A proline, the second of two in a row, sits in a loop of the target just ahead of a glutamate and a phenylalanine. The target is a DUF5655 domain-containing protein from the Bacteroidota/Chlorobiota group, and the binder is a 121-residue nanobody.

Target sequence: MKDKLTESFLLSIEEIEPILLKEHFKKYSFVKKGYAYFIQYRRKDCEVEFIFGPPEFQIEFIVFTTKGKFSFKDLLKEPDIANWVKKNKYNQADRRDIRNEIVWFVELLKISLPIIE

Starting nanobody: QVQLQESGGGVVGPGGSLRLACAFSGRTFSTFGFAWFRQTPGEERDFVAAITSDGSRTSYGDFVEGRFTITRDNAKNTVNLQMNFLKPEDTADYYCAARDTSDDDYELMYWGQGTQVTVSS

The predicted pose of the binder on its target:
């Protein structure tokens, strides 16, 4: 591993897989493309994808349902989701904690699914 | 059509400095994040440095150890790599790479042709 952020992401995503499995999401794909990692989890009629790598080194979070594709920006268009995000601040400023970022996105998934499924 | 053109490579003695530049054209510069990679013959490209599209974060490969600085200049549509305290092991072809962070094609990364840096012992 050539950088600590990618190493932390890979370790952290594996640590939280049991939480996704409890929500019935099973690992479907794990692929490295262009120095970025694309990790997909699926359940019936739903998929979540995490993307991490250069140049941004930012967790990209995408949910696919029968209603379509929902990036983080798309989710914020839903008022109840946007309100949850405002009250549950996503913060990666002073001390980056990639594990907590992933946990935060899993919580976002749980509150989003009743709205976007 | 996106084009990346590196410049500023050359030959320098150990402990020396070089400043690489990556000129960007063809699309909106401000929506692209940038990275530098380096490659020696027979090896995979190694991550050197990256800067986000809004310039708010930078990242470096472990071997950089504070010696290099990546910056971007939105007025000139350029990304620079300032390389200080160069060592013979920094000898490589240096490549600029870019990705449009405003669209959904997260797989697509554009590459320049490379610029050679040689640190002679």
């Amino acid at each position: 591993m050539k950088d600590k952020l990618t190493e932390s992401f890979l370790l952290s995503i594996e640590e939280i897989e049991p939480i996704l499995l409890k929500e019935h999401f099973k690992k479907y794909s794990f692929v490295k493309k262009g120095y970025a990692y694309f990790i997909q989890y699926r359940r019936k009629d739903c998929e979540v994808e995490f993307i991490f790598g250069p140049p941004e080194f930012q967790i990209e979070f995408i949910v696919f349902t029968t209603k379509g594709k929902f990036s983080f920006k798309d989710l914020l268009k839903e008022p109840d989701i946007a309100n949850w995000v405002k009250k549950n601040k996503y913060n990666q400023a002073d001390r980056r904690d990639i594990r907590n970022e992933i946990v935060w996105f899993v919580e976002l998934l749980k509150i989003s699914l009743p709205i976007i499924e | 059509q996106v084009q990346l053109q590196e410049s500023g490579g050359g030959v320098v003695g150990p402990g020396g400095s070089l400043r690489l530049a990556c000129a960007f054209s063809g699309r909106t510069f401000s929506t692209f994040g940038f990275a530098w990679f380096r490659q020696t013959p027979g090896e995979e490209r190694d991550f050197v440095a990256a800067i986000t599209s809004d310039g708010s974060r930078t990242s470096y490969g472990d071997f950089v150890e504070g010696r290099f600085t990546i910056t971007r200049d939105n007025a000139k549509n350029t990304v620079n790599l300032q390389m200080n305290f160069l060592k013979p092991e920094d000898t490589a072809d240096y490549y600029c790479a870019a990705r449009d962070t405003s669209d959904d094609d997260y797989e697509l990364m554009y590459w320049g042709q490379g610029t050679q840096v040689t640190v002679s012992s």

Every structure and every verdict on binding here is computed rather than measured. Numbering runs sequentially along each chain, not by an antibody scheme. Replacements are always in the binder and are made on the working design, the best so far.

In Arg57Gln/Arg99Tyr, two arginines go: Arg57 in CDR2 hydrogen-bonds to the backbone of target Glu56, and Arg99 in CDR3 rests against target Pro55. The variant is predicted to lose affinity and is set aside. It cannot be placed reliably on the target, so contacts offer no explanation, and neither replacement can be blamed alone.

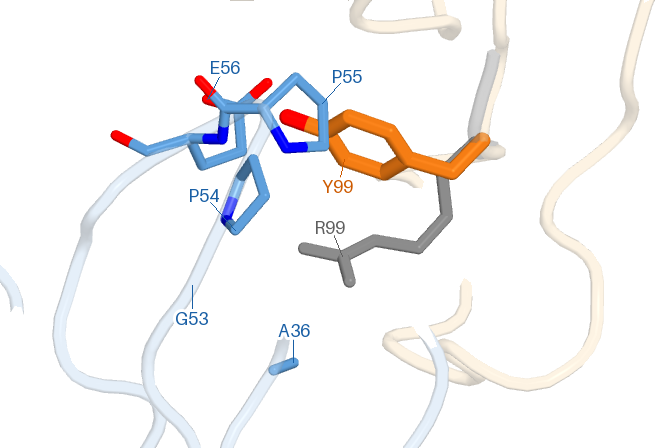
Arg99Tyr, laid onto the earlier design's pose, with the old side chain gray, the new one orange, and target Ala36, Gly53, Pro54, Pro55 and Glu56 blue. In every panel, a dashed line is a polar contact in that particular model; some don't hold up in repeat predictions, and the text doesn't count them.

Ala50Ile/Ile51Leu alters neighbours in CDR2, where Ala50 lies against target Pro55 and Phe57 and Ile51 only grazes Pro55. Modelled binding is sharply reduced, and the starting design stays. No trustworthy arrangement of the complex emerges. A branched isoleucine may be too large for the alanine's space, though the leucine could also contribute.

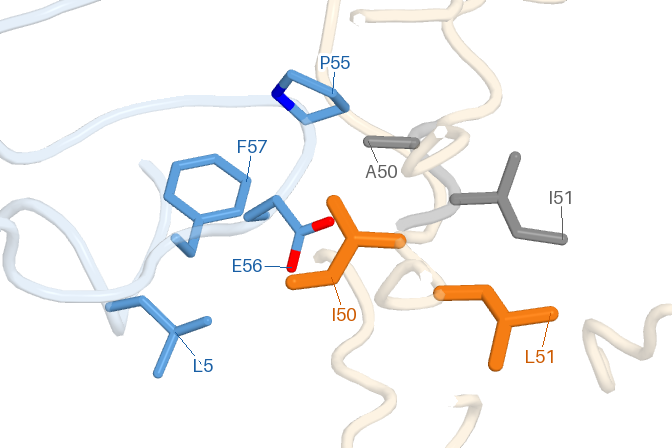
Ala50Ile/Ile51Leu with target Leu5, Pro55, Glu56 and Phe57.

Thr52Asn/Ser102Arg changes a CDR2 threonine that touches target Glu56 and a CDR3 serine with no lasting contact. Predicted binding far surpasses that of the working design, and both replacements are carried forward. Asn52 still touches Glu56, while Arg102 finds no steady partner. Elsewhere, binder Leu108 meets target Pro55, and binder Asp62 meets target Lys2 while nearing the like-charged Glu7. The interface seems to resettle, but the credit cannot be divided from this pair.

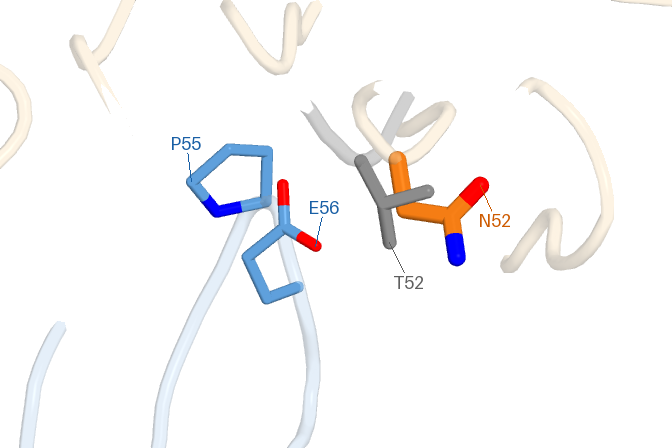
Thr52Asn with target Pro55 and Glu56.

Ser53Thr adds a methyl group to a CDR2 residue whose backbone hydrogen-bonds to target Glu56. The variant is predicted to lose much of its affinity and is dropped. Thr53 has no stable hold on the target, and the contacts of binder Asn52 with target Glu56 and binder Asp62 with target Lys2 disappear. Branching so near the backbone probably disturbs the turn that receives the glutamate.

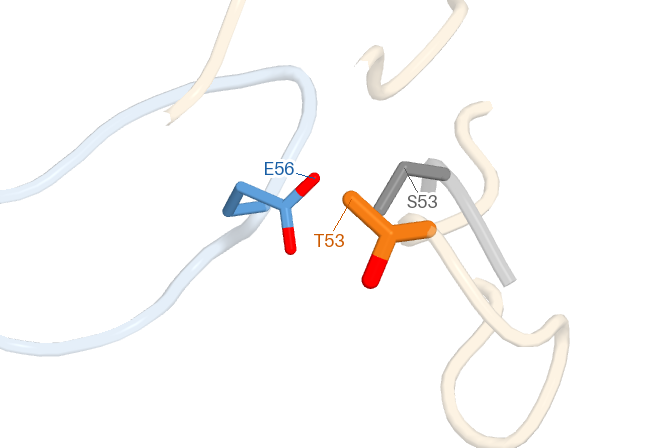
Ser53Thr with target Glu56.

Met109Trp replaces a CDR3 methionine that originally touches target Pro54 and Pro55 but has no steady contact in the working design. Computed binding improves, and the tryptophan is kept. It lies against target Tyr35, Pro54 and Pro55, and a broad aromatic face plausibly suits these rings better than a flexible chain does. Binder Asn52 gains a backbone-to-backbone hydrogen bond with target Pro55, and binder Ser53 another bond to target Glu56. Binder Phe47 moves from target Phe57 to Pro54, while binder Asp62 releases target Lys2.

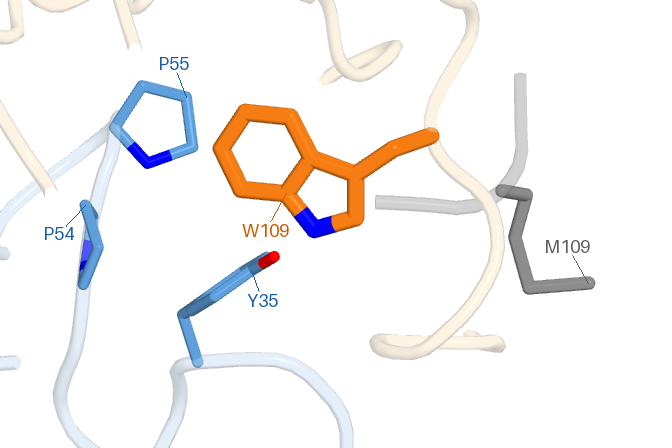
Met109Trp with target Tyr35, Pro54 and Pro55.

Thr101Ala trims a CDR3 residue that leans on target Glu56. Expected binding resembles that of the working design, which retains Thr101. Alanine makes the same contact, suggesting that threonine's hydroxyl and extra methyl add little here.

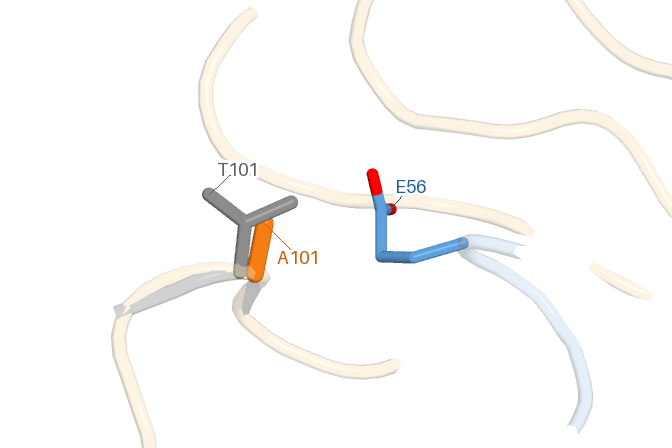
Thr101Ala with target Glu56.

Asp54Met removes a charge from a CDR2 position with no regular target partner. The variant keeps about the same predicted affinity and is not adopted. Methionine finds no partner either. Other contacts shift: binder Asp62 regains target Lys2 and binder Tyr106 bonds to target Glu60, while binder Phe47 leaves target Pro54 and binder Arg57 leaves target Arg95. These changes apparently cancel or matter little.

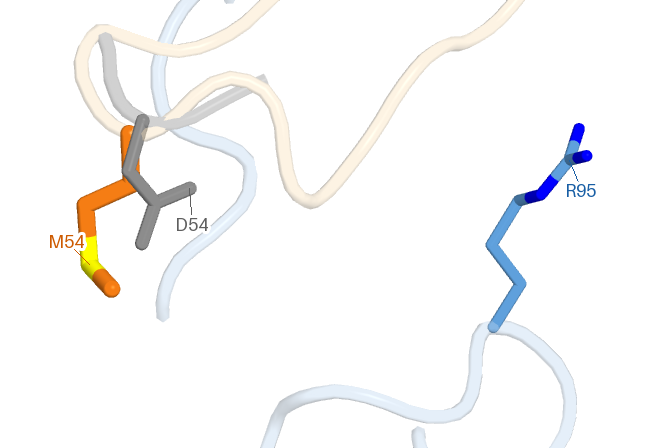
Asp54Met with target Arg95.

Asn52Thr/Trp109Met restores two starting residues, giving up the asparagine bonded to target Pro55 and the tryptophan spanning target Tyr35, Pro54 and Pro55. Modelled binding falls steeply, so the working design stands. Thr52 touches target Glu56 but lacks the backbone bond, Met109 only brushes the prolines, and binder Ser53 loses a bond to Glu56. Arg102 is still present, so it evidently cannot sustain the gains alone.

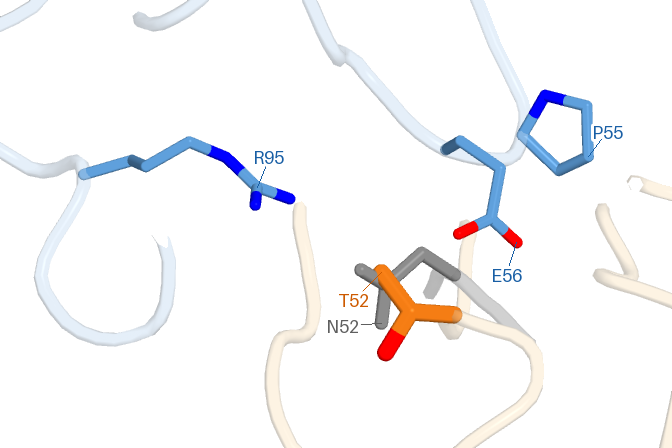
Asn52Thr with target Pro55, Glu56 and Arg95.

Trp109Lys puts a flexible, charged chain in place of the ring that covers target Tyr35 and the proline pair. Predicted binding trails that of the working design, and tryptophan stays. Lys109 makes no lasting contact, and binder Phe47 slips from target Pro54 back to Phe57. Losing the flat nonpolar surface seems to cost more than binder Asp62 recovers by rejoining target Lys2.

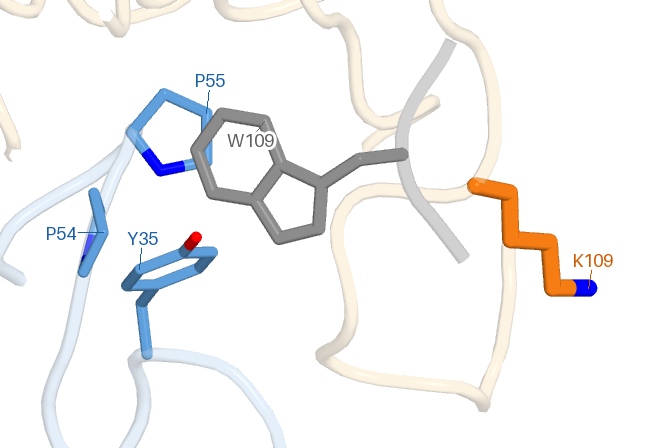
Trp109Lys with target Tyr35, Pro54 and Pro55.

Asn52Leu swaps the CDR2 amide beside target Pro55 and Glu56 for a hydrocarbon of similar size. The variant suffers a large predicted loss of affinity and is discarded. Leucine still touches Glu56, but the backbone bond to Pro55 goes, as do both bonds from binder Ser53 to Glu56. A new salt bridge from binder Arg99 to that glutamate does not compensate. Asparagine probably helps shape the loop, which would explain how a side chain can govern bonds made by the backbone.

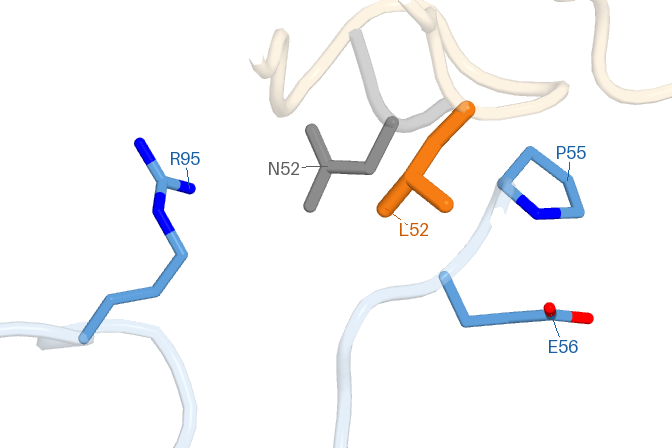
Asn52Leu with target Pro55, Glu56 and Arg95.

Gly33Tyr/Ala50Leu enlarges two small residues: Gly33 in CDR1, which skims target Pro55 and Glu56, and Ala50, which sits against target Pro55 and Phe57. Computed binding is greatly reduced, and neither replacement is kept. The model settles on no dependable placement. Crowding is a reasonable guess, as with Ala50Ile/Ile51Leu, but neither pair isolates position 50.

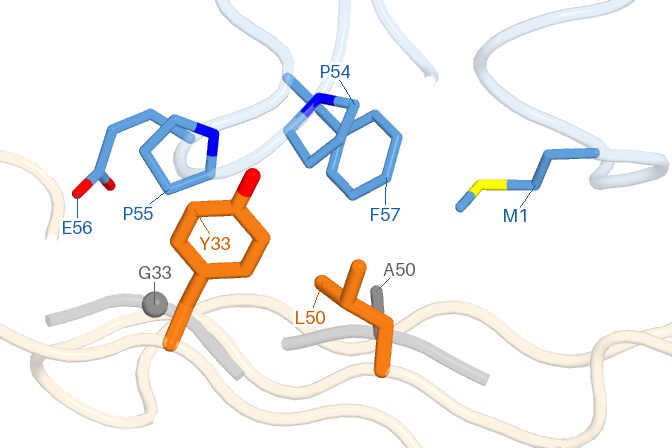
Gly33Tyr/Ala50Leu with target Met1, Pro54, Pro55, Glu56 and Phe57.

Glu107Phe replaces a CDR3 acid that lies along target Lys33. Expected binding falls far behind that of the working design, which keeps its glutamate. Phenylalanine touches both Lys33 and target Phe38, but binder Tyr60 loses its backbone bond to target Lys4. Added contact need not help: the acid may complement the nearby lysine even without a salt bridge, or the ring may tilt the binder.

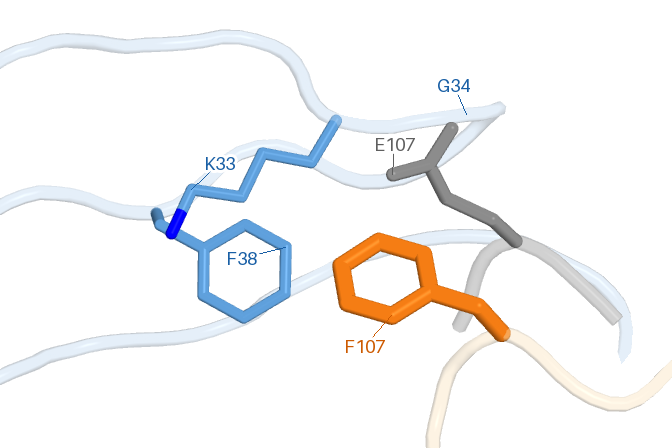
Glu107Phe with target Lys33, Gly34 and Phe38.

Ile51Ala/Glu107Gly shortens the isoleucine at the edge of target Pro55 and removes the side chain beside target Lys33. The variant is predicted to lose affinity and is left behind. Ala51 still grazes Pro55, Gly107 scarcely reaches target Lys33 and Gly34, and binder Asp62 gains a salt bridge to target Lys4. Losing the glutamate is a plausible cause, though Ile51 may also support the nanobody's own fold.

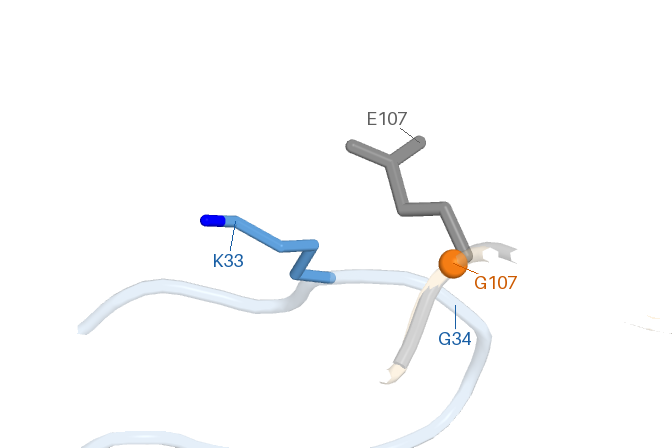
Glu107Gly with target Lys33 and Gly34.

Trp109Val sets a short, branched residue where tryptophan meets target Tyr35, Pro54 and Pro55. Modelled binding drops heavily, and the working design is unchanged. The complex is too uncertain for its contacts to be read. Taken with methionine and lysine, valine suggests that this position needs reach and a broad face, and that hydrophobicity alone is insufficient.

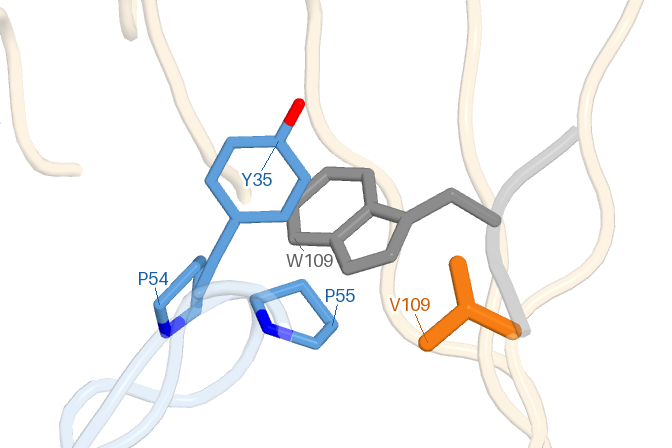
Trp109Val with target Tyr35, Pro54 and Pro55.

Arg57Ile changes a CDR2 residue that now touches target Leu5, Phe57 and Arg95. The arginine also bonds to the backbone of target Phe57 and forms a salt bridge with target Glu101, while sitting near the positive charge of Arg95. Predicted binding surpasses that of the working design, and the replacement is carried forward. Isoleucine touches only target Phe57, and binder Asp46 picks up target Met1. Relief from charge repulsion, together with a nonpolar partner for the phenyl ring, may outweigh the lost polar bonds. The earlier glutamine also removes the charge, but its effect is entangled with Arg99Tyr.

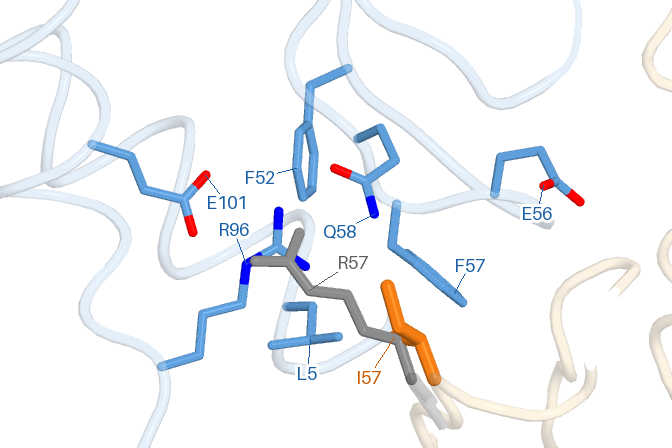
Arg57Ile with target Leu5, Phe52, Glu56, Phe57, Gln58, Arg96 and Glu101.

Tyr106Leu alters a CDR3 tyrosine that nestles among target Lys33, Ala36, Phe38 and Ile51 and hydrogen-bonds to target Glu60. The variant loses predicted affinity and is not retained. Leucine keeps only Phe38 and Ile51. Binder Ser59 also loses its bonds to the target backbone at Lys4 and Leu5, and binder Asp46 leaves target Met1. Leucine appears to supply part of the nonpolar fit, without the ring's reach or its hydroxyl.

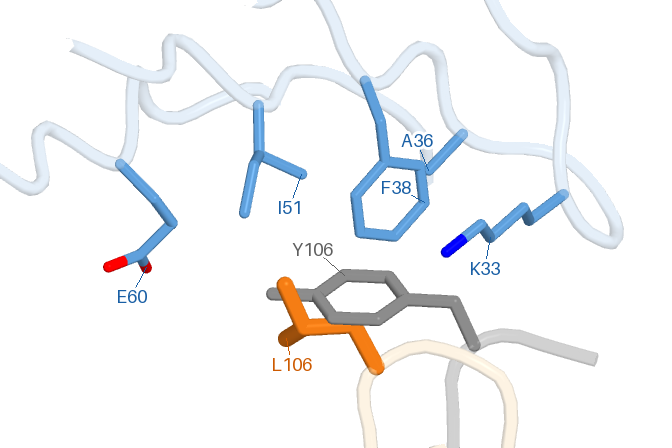
Tyr106Leu with target Lys33, Ala36, Phe38, Ile51 and Glu60.

Tyr106Asp replaces the same tyrosine, which lies on the target's strands and bonds to Glu60, with a short acid. Computed binding is reduced by a wide margin, so tyrosine remains. Asp106 touches only target Phe38 and brings a negative charge close to Glu60. It probably pays twice, giving up nonpolar contact and turning a hydrogen bond into repulsion.

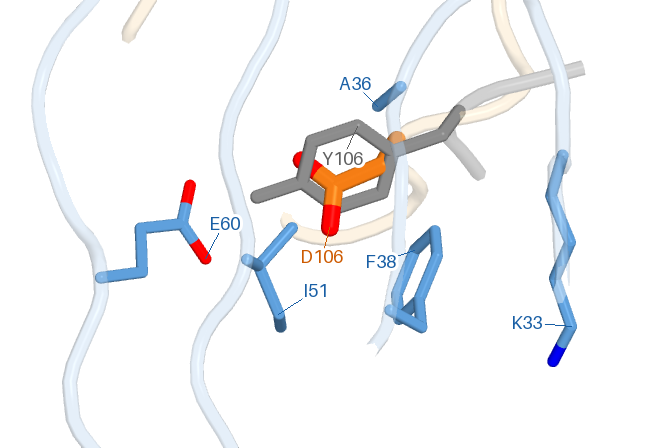
Tyr106Asp with target Lys33, Ala36, Phe38, Ile51 and Glu60.

The best design overall is Thr52Asn/Arg57Ile/Ser102Arg/Met109Trp. It is predicted to bind far better than the starting nanobody, and its interface is modelled with confidence.

Final sequence: QVQLQESGGGVVGPGGSLRLACAFSGRTFSTFGFAWFRQTPGEERDFVAAINSDGSITSYGDFVEGRFTITRDNAKNTVNLQMNFLKPEDTADYYCAARDTRDDDYELWYWGQGTQVTVSS

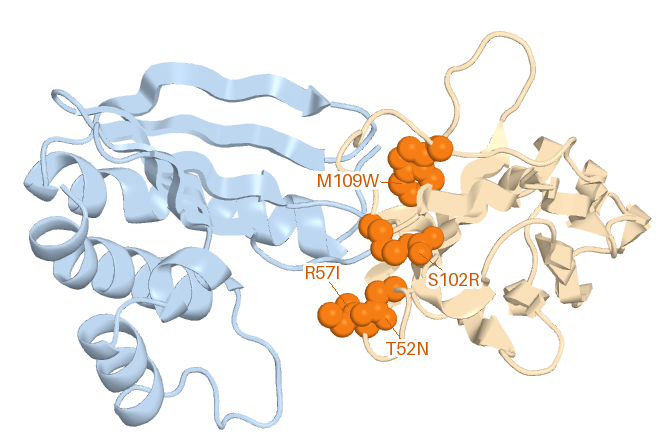
The whole final complex, with the target pale blue, the binder pale orange and the side chains that differ from the start as orange spheres.

The predictions favor a binder that fits closely around the target loop from Pro54 to Phe57. In CDR2, they favor Asn52 and an unbranched Ser53 to maintain hydrogen bonds with target Pro55 and Glu56, and isoleucine over arginine at position 57 against target Phe57. In CDR3, they favor tryptophan at 109 across target Tyr35 and both prolines, tyrosine at 106 to cover the strands and bond to target Glu60, and glutamate at 107 beside target Lys33. Around these, binder Phe37 and Trp111 meet target Tyr35, and binder Ser59 and Tyr60 hold the target's N-terminal segment, although no variant tests those four.

Binder positions 54 and 101 tolerate the replacements tried. The predictions argue against leucine at 52, threonine at 53, smaller nonaromatic residues at 106 or 109, phenylalanine at 107, and an acid facing target Glu60. Less certainly, since the evidence comes from paired replacements, they favor keeping binder positions 33 and 50 small.